Student: The target is the Mlr4654 protein from Hyphomicrobiales.

Target sequence: MTLFRMAAFAALVFATSAQAADMAFFVKNLRKEAVAVELFSRDRETVWPGNDKVFLIDPGSQKSVPLTCNQGEHICYGAWVDGNDQISAGVGPDNDQPCDNCCFICVEHSTETIDLVP

Starting minibinder: GEEEERELGRDFMEFLTSPENIHYYEEWLAATDAEERNAVASRFFEKLEEENPDLFERLKAFMRSDLAEPVEEYSDGQLLTFLVYFALLMQ

Backbone model:
């Protein structure tokens, strides 16, 4: 079974970028309020953490977010003050605000730092 | 604090890069899918718990305090990825 599929797949593998990659985001909340964060894929319907949850980062704290994504996938962050989504950053709570430096590429073994500033 | 985290990262990297264990890192890097990465990571964590249980417990405590979600939400491959990156950042 797998030998024939492996040979045919080998001829196509370099182009698929279907390979899952593991990377990590380090999110540092430099505000005095708790901040809610979501990560959004721009290439598929995936969000992190998903299931109507958010990453909640206490004031002055840093949290690490390991995730599995598709190699080459565009991932953007949205953030807002907990309890007041009129104070927001990144692509916003609904992933609909333009932001040039809020998106990152999923690359195996990469890390990205997100600083949430006042 | 920060000095404790730096020492933890150093201790982790020394264990992982020792001659007996470096093959886990190499196998994990070479893995072609998540199932294979998870299997390698699981074997590494079993070895770590057996051979250096104090380091293993320190790493678990750190992961519980630092990860945005509970440790149980992550696969062993994701946890190993996180620890390698954490340790490299602490250099």
């Amino acid at each position: 079974m797998t030998l024939f599929r492996m040979a045919a797949f080998a001829a196509l593998v370099f182009a698929t970028s279907a390979q899952a990659a593991d990377m990590a985001f380090f999110v540092k909340n430099l505000r005095k309020e708790a901040v809610a964060v979501e990560l959004f894929s721009r290439d598929r319907e995936t969000v992190w953490p998903g299931n109507d949850k958010v990453f909640l980062i206490d004031p002055g704290s840093q949290k690490s977010v390991p995730l599995t994504c598709n190699q080459g996938e565009h991932i953007c962050y949205g953030a807002w003050v907990d309890g007041n989504d009129q104070i927001s950053a990144g692509v916003g709570p609904d992933n609909d605000q333009p932001c040039d430096n809020c998106c990152f590429i999923c690359v195996e073994h990469s890390t990205e730092t997100i600083d949430l500033v006042p | 604090g920060e000095e404790e985290e730096r020492e933890l990262g150093r201790d982790f990297m020394e264990f992982l890069t020792s001659p007996e264990n470096i093959h886990y890192y190499e196998e994990w890097l070479a893995a072609t899918d998540a199932e294979e990465r998870n299997a390698v990571a699981s074997r590494f964590f079993e070895k770590l718990e057996e051979e250096n249980p104090d380091l293993f417990e320190r790493l678990k405590a750190f992961m519980r305090s630092d990860l945005a979600e509970p440790v149980e939400e992550y696969s062993d491959g994701q946890l190993l990825t996180f620890l390698v990156y954490f340790a490299l950042l602490m250099q």

All structures and binding effects here are predicted by computation rather than measured in a laboratory.

What does the binder replacement L67E do in the first trial?

Tutor: It is predicted to weaken binding. The binder's L67 sits in a loop and rests against the target's S64 and P66. The variant cannot be placed reliably, but a charged side chain probably suits the nonpolar proline ring less well. The starting design remains the baseline, meaning the best so far.

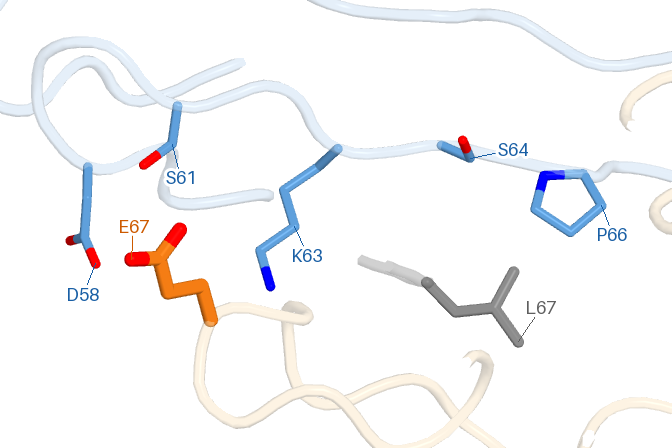
L67E overlaid on the earlier pose, with the old side chain gray, the new one orange, and target residues including S64 and P66 blue. Each close-up shows one of several predicted models, with close polar atoms joined by dashes; a bond that most other predictions lack is treated as absent in the text.

Student: And L67P, at the same position?

Tutor: Predicted affinity falls again, with no dependable binding arrangement. Proline is nonpolar, but it is shorter than leucine and restricts the backbone, so this loop may need leucine's shape as well as its hydrophobicity. L67 stays.

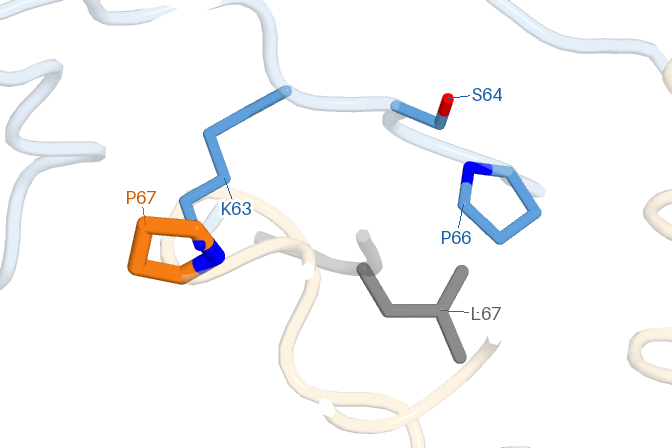
L67P overlaid on the earlier pose, beside target K63, S64 and P66.

Student: What about D33T, R37G and F86D together?

Tutor: They bring a large predicted gain and form the new baseline. In a binder loop, T33 meets the target's Q19, where D33 had no stable partner. In helix 3, G37 gives up arginine's salt bridge to target D22 and its hydrogen bond to the backbone of target A20. In helix 5, D86 lies against target F26, whereas F86 made no consistent contact.

The binder also shifts: its L29 leaves target H109, its W28 gains a backbone hydrogen bond to that histidine, and its A34 settles against target A20 with a backbone-to-backbone hydrogen bond. Removing the long arginine may let the backbones approach, but no single replacement can be credited.

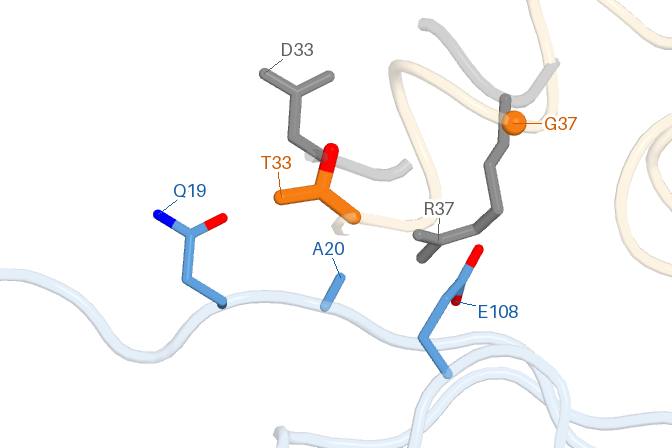
R37G and D33T near target Q19, A20 and E108, with the old binder overlaid on the new pose.

Student: How does A31S fare?

Tutor: It is predicted to strengthen binding and is carried forward. The binder's loop alanine only grazes the target's E108 and H109, while serine hydrogen-bonds to H109 through both backbone and side chain. Its hydroxyl seems to give the histidine a polar partner with little added bulk.

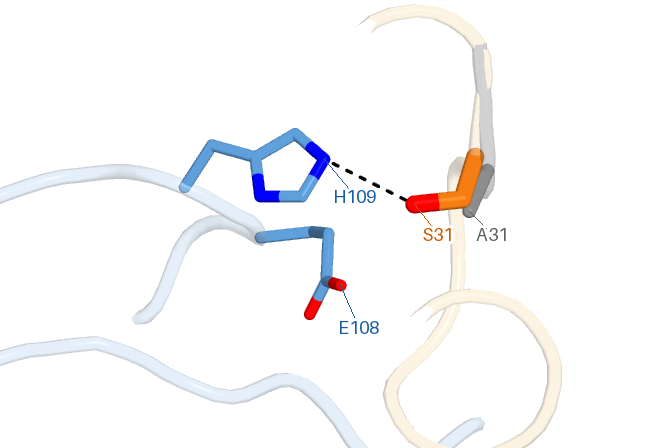
A31S beside target E108 and H109.

Student: What happens with W28N?

Tutor: Predicted affinity falls sharply, so W28 stays in helix 2. Asparagine keeps the backbone hydrogen bond to target H109 but loses tryptophan's packing against it. The binder's S31 also loses its backbone bond to H109, and its L89 parts from target F26. The broad indole ring probably helps seat the binder.

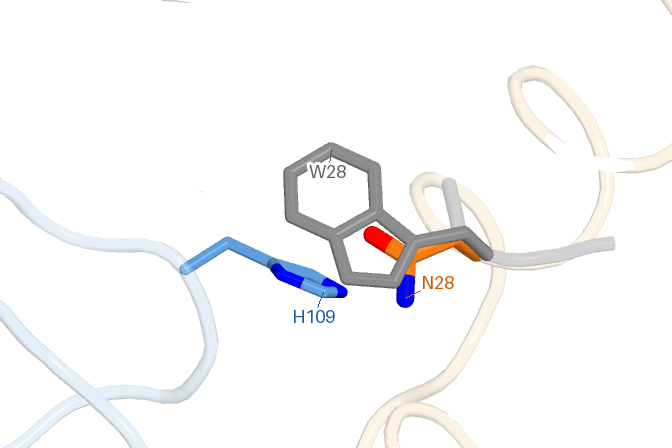
W28N beside target H109.

Student: And Q78H, in helix 5?

Tutor: It is predicted to be strongly deleterious and is dropped. The binder's Q78 touches the target's L67 and hydrogen-bonds to its T68. No trustworthy placement emerges with histidine, whose rigid ring may be unable to match the reach and angle of glutamine's flexible amide.

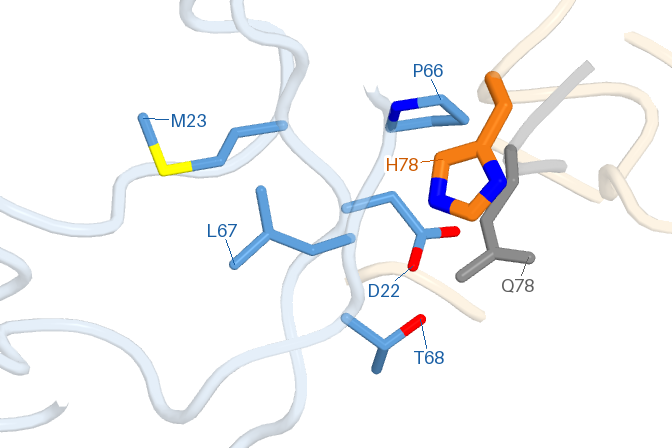
Q78H among target D22, M23, P66, L67 and T68.

Student: What does combining A34R, G37L and A68G do?

Tutor: It gives a large predicted loss, leaving the baseline unchanged. The binder's A34 and A68 form backbone hydrogen bonds with target A20 and S64 respectively, and A68 also contacts target F55. Binder G37 only brushes target E108. Bulk at 34 and 37 could obstruct a close approach, and glycine at 68 could loosen the loop, but the variant's position is uncertain and the effects cannot be separated.

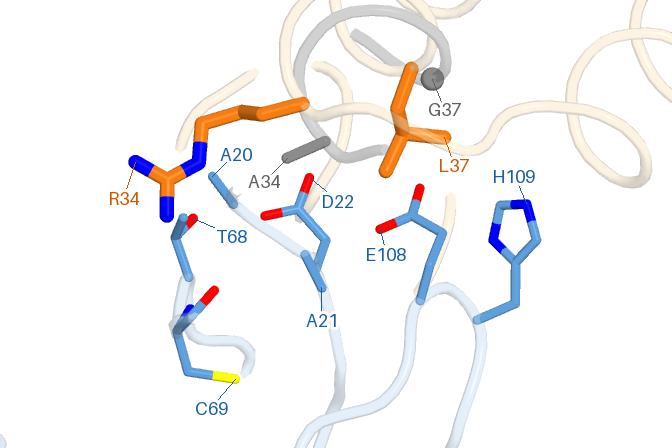
A34R and G37L overlaid on the earlier pose, near target residues including A20, A21, D22 and E108.

Student: What about G77N?

Tutor: It is predicted to weaken binding, so glycine stays. In helix 5, G77 hardly reaches target D22. Asparagine presses against D22 and hydrogen-bonds to both it and target E108, but the binder's F82 loses contact with target P66. The new bonds may not repay that lost packing and the cost of stripping water from polar groups.

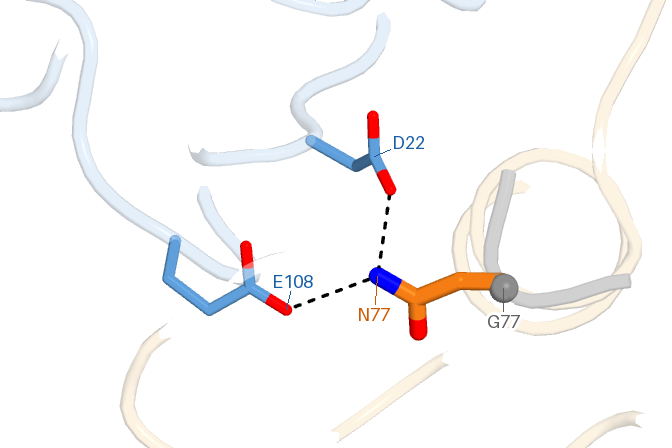
G77N beside target D22 and E108.

Student: And the trial with S31Y, A68T and G77H?

Tutor: Predicted affinity drops steeply, and none is kept. The variant has no reliable bound arrangement. Each replacement enlarges a small binder residue: S31 bonded to target H109, A68 against target F55 and S64, and G77 near target D22. Crowding is plausible, though which position matters is unresolved.

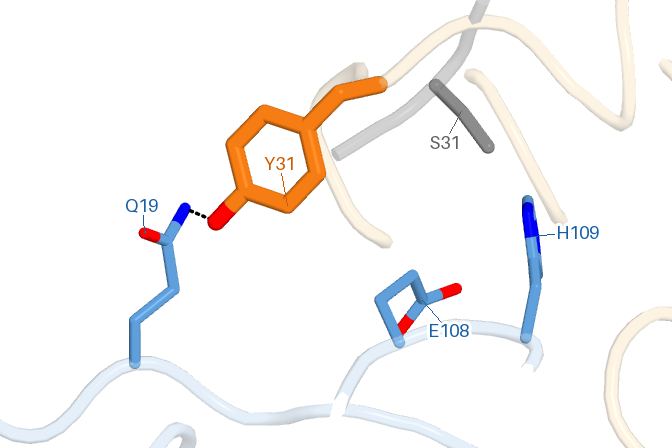
S31Y near target Q19, E108 and H109.

Student: How do D66N, A68L and G77S fare together?

Tutor: They are predicted to weaken binding greatly, and the baseline stands. The binder's D66, in helix 4, holds target S64 through backbone and side-chain hydrogen bonds, alongside the backbone bond from binder A68. Altering both may disturb this pairing with the target strand, while serine at 77 adds bulk near target D22. With no dependable structure for the variant, the blame cannot be assigned.

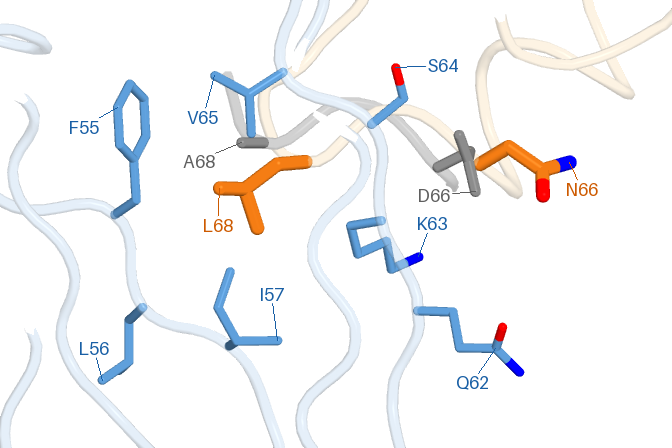
A68L and D66N near target residues including F55, K63 and S64.

Student: What does D86F do?

Tutor: Predicted affinity rises, and the starting phenylalanine returns to the baseline. Both residues contact target F26, but an aromatic ring is likely a better neighbor for it than a carboxylate. The binder's Y85 also gains contact with target S110. This suggests that the earlier combined gain came despite F86D.

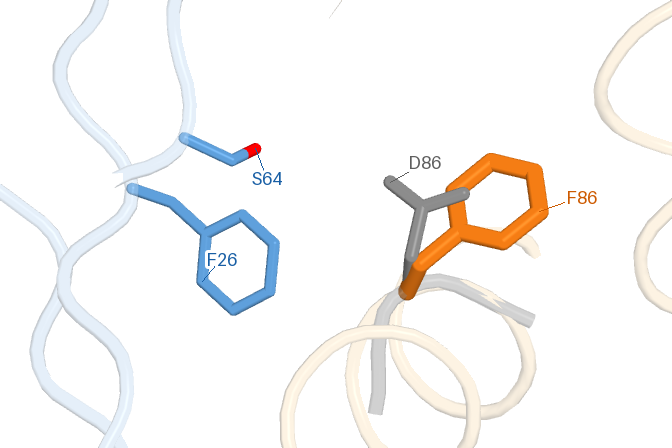
D86F beside target F26 and S64.

Student: And S65P, in helix 4?

Tutor: The predicted loss is large, so serine stays. The backbone hydrogen bond to target K63 survives, and binder Y85 merely loses its contact with target S110, so the contacts do not explain the size of the effect. Proline may strain the backbone leading into the binder's D66.

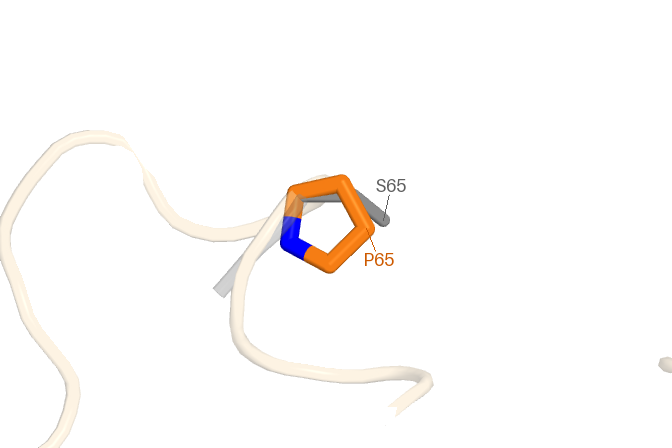
S65P, with no target residue close enough to be drawn.

Student: What about Y85K?

Tutor: It is predicted to be neutral, and the baseline keeps tyrosine. From helix 5, Y85 lies against target F26, H109, S110 and T111 and hydrogen-bonds to the H109 backbone. Lysine preserves all of this except the S110 contact. Its long chain and polar tip apparently stand in for the ring and hydroxyl.

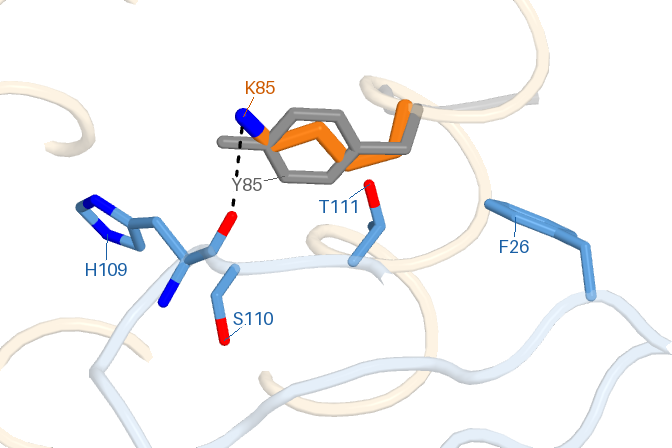
Y85K among target F26, H109, S110 and T111.

Student: How does S31D fare?

Tutor: It is predicted to be strongly deleterious, and S31 remains. Aspartate loses serine's hydrogen bonds to target H109 and only skims that residue and E108. Binder W28 gains a hydrogen bond to H109, while binder Y85 leaves target S110. Besides the lost bonds, repulsion from the target's acidic E108 may contribute.

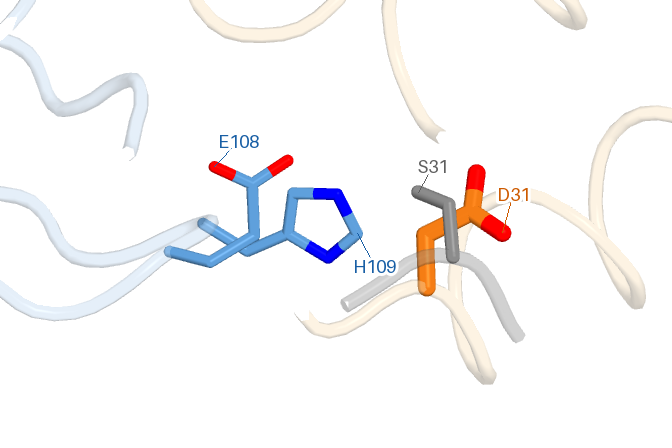
S31D beside target E108 and H109.

Student: What happens with T81Y?

Tutor: Predicted affinity falls a long way, so threonine stays. In helix 5, T81 fits against target D22 and M23. Tyrosine keeps those contacts and reaches target H109, but the binder shifts. Its A68, E69 and P70 gain contacts with target K63, L56 and P49 respectively, while its W28 loses hold of H109 and its S31 loses a hydrogen bond there. The large ring seems to displace more valuable interactions than it creates.

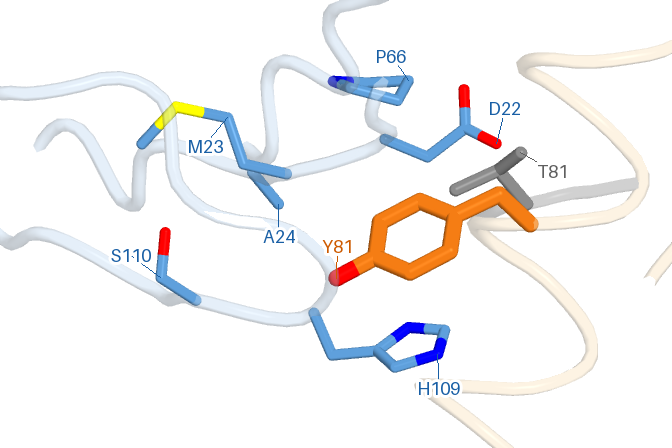
T81Y near target residues including D22, M23 and H109, with the old binder overlaid on the new pose.

Student: And A68L on its own?

Tutor: It gives a large predicted loss and is set aside. Leucine still touches target F55, but the backbone-to-backbone hydrogen bonds from binder positions 66 and 68 to target S64 disappear. The larger side chain probably wedges the loop away from the strand, which could also contribute to the earlier combined loss involving A68L.

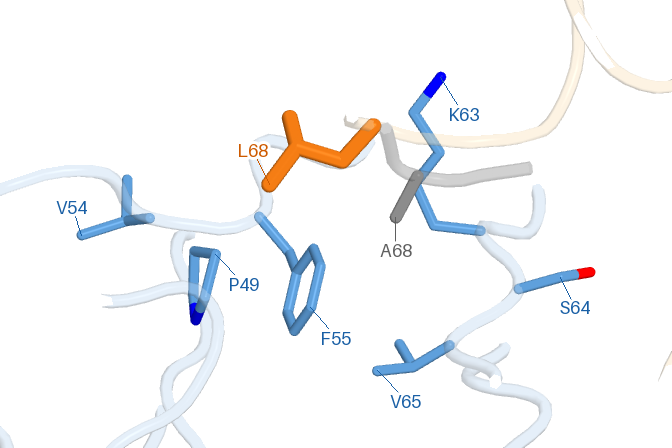
A68L near target residues including F55, K63 and S64.

Student: What does Y85G do?

Tutor: It is predicted to strengthen binding greatly and becomes the baseline. Glycine surrenders tyrosine's packing and hydrogen bond, scarcely reaching target F26 and T111, while binder T81 gains contact with target H109. The contacts alone do not explain so large a gain. Since tyrosine and lysine fare alike, either long side chain may keep helix 5 from settling comfortably.

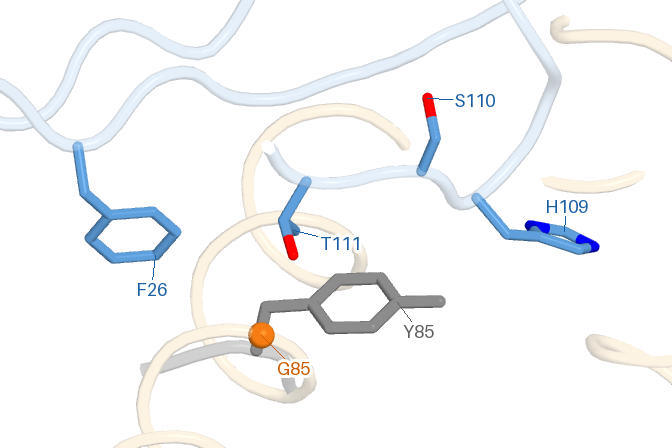
Y85G among target F26, H109, S110 and T111.

Student: Which design comes out best overall?

Tutor: The one carrying A31S, D33T, R37G and Y85G. Its predicted affinity is far above the starting design's, and its interface is modelled with confidence.

Final sequence: GEEEERELGRDFMEFLTSPENIHYYEEWLASTTAEEGNAVASRFFEKLEEENPDLFERLKAFMRSDLAEPVEEYSDGQLLTFLVGFALLMQ

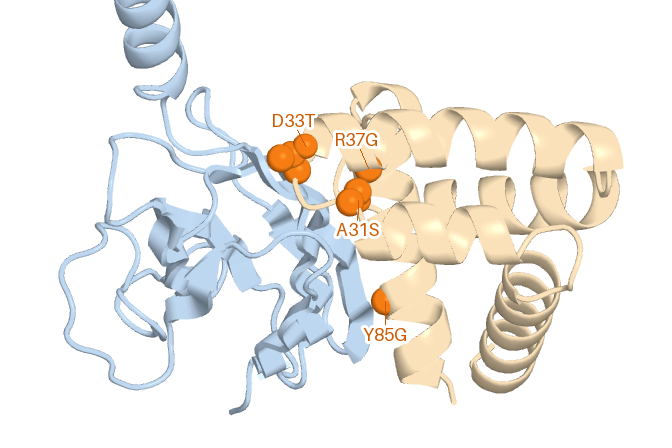
The final complex, with the target pale blue, the binder pale orange and side chains that differ from the start as orange spheres.

Student: So what does this target want from a binder?

Tutor: The predictions favor close backbone pairing with the target's strands: binder A34 with target A20, binder S65 with target K63, and binder D66 and A68 with target S64. Around target H109, they favor a large aromatic at binder position 28 and a small, uncharged hydrogen-bonding residue at 31.

Nonpolar patches are best met by nonpolar side chains, with binder L67, Y74 and F82 against target P66, and binder F82, F86 and L89 against target F26. Glutamine at binder position 78 supplies the bond to target T68, and small residues are preferred at 68, 77, 81 and 85. Binder T33 and G37 are supported only as a pair.

The predictions disfavor acidic residues at binder positions 31, 67 and 86, proline at 65 and 67, and added bulk that wins local contacts at the expense of the backbone pairing or the hold on target H109.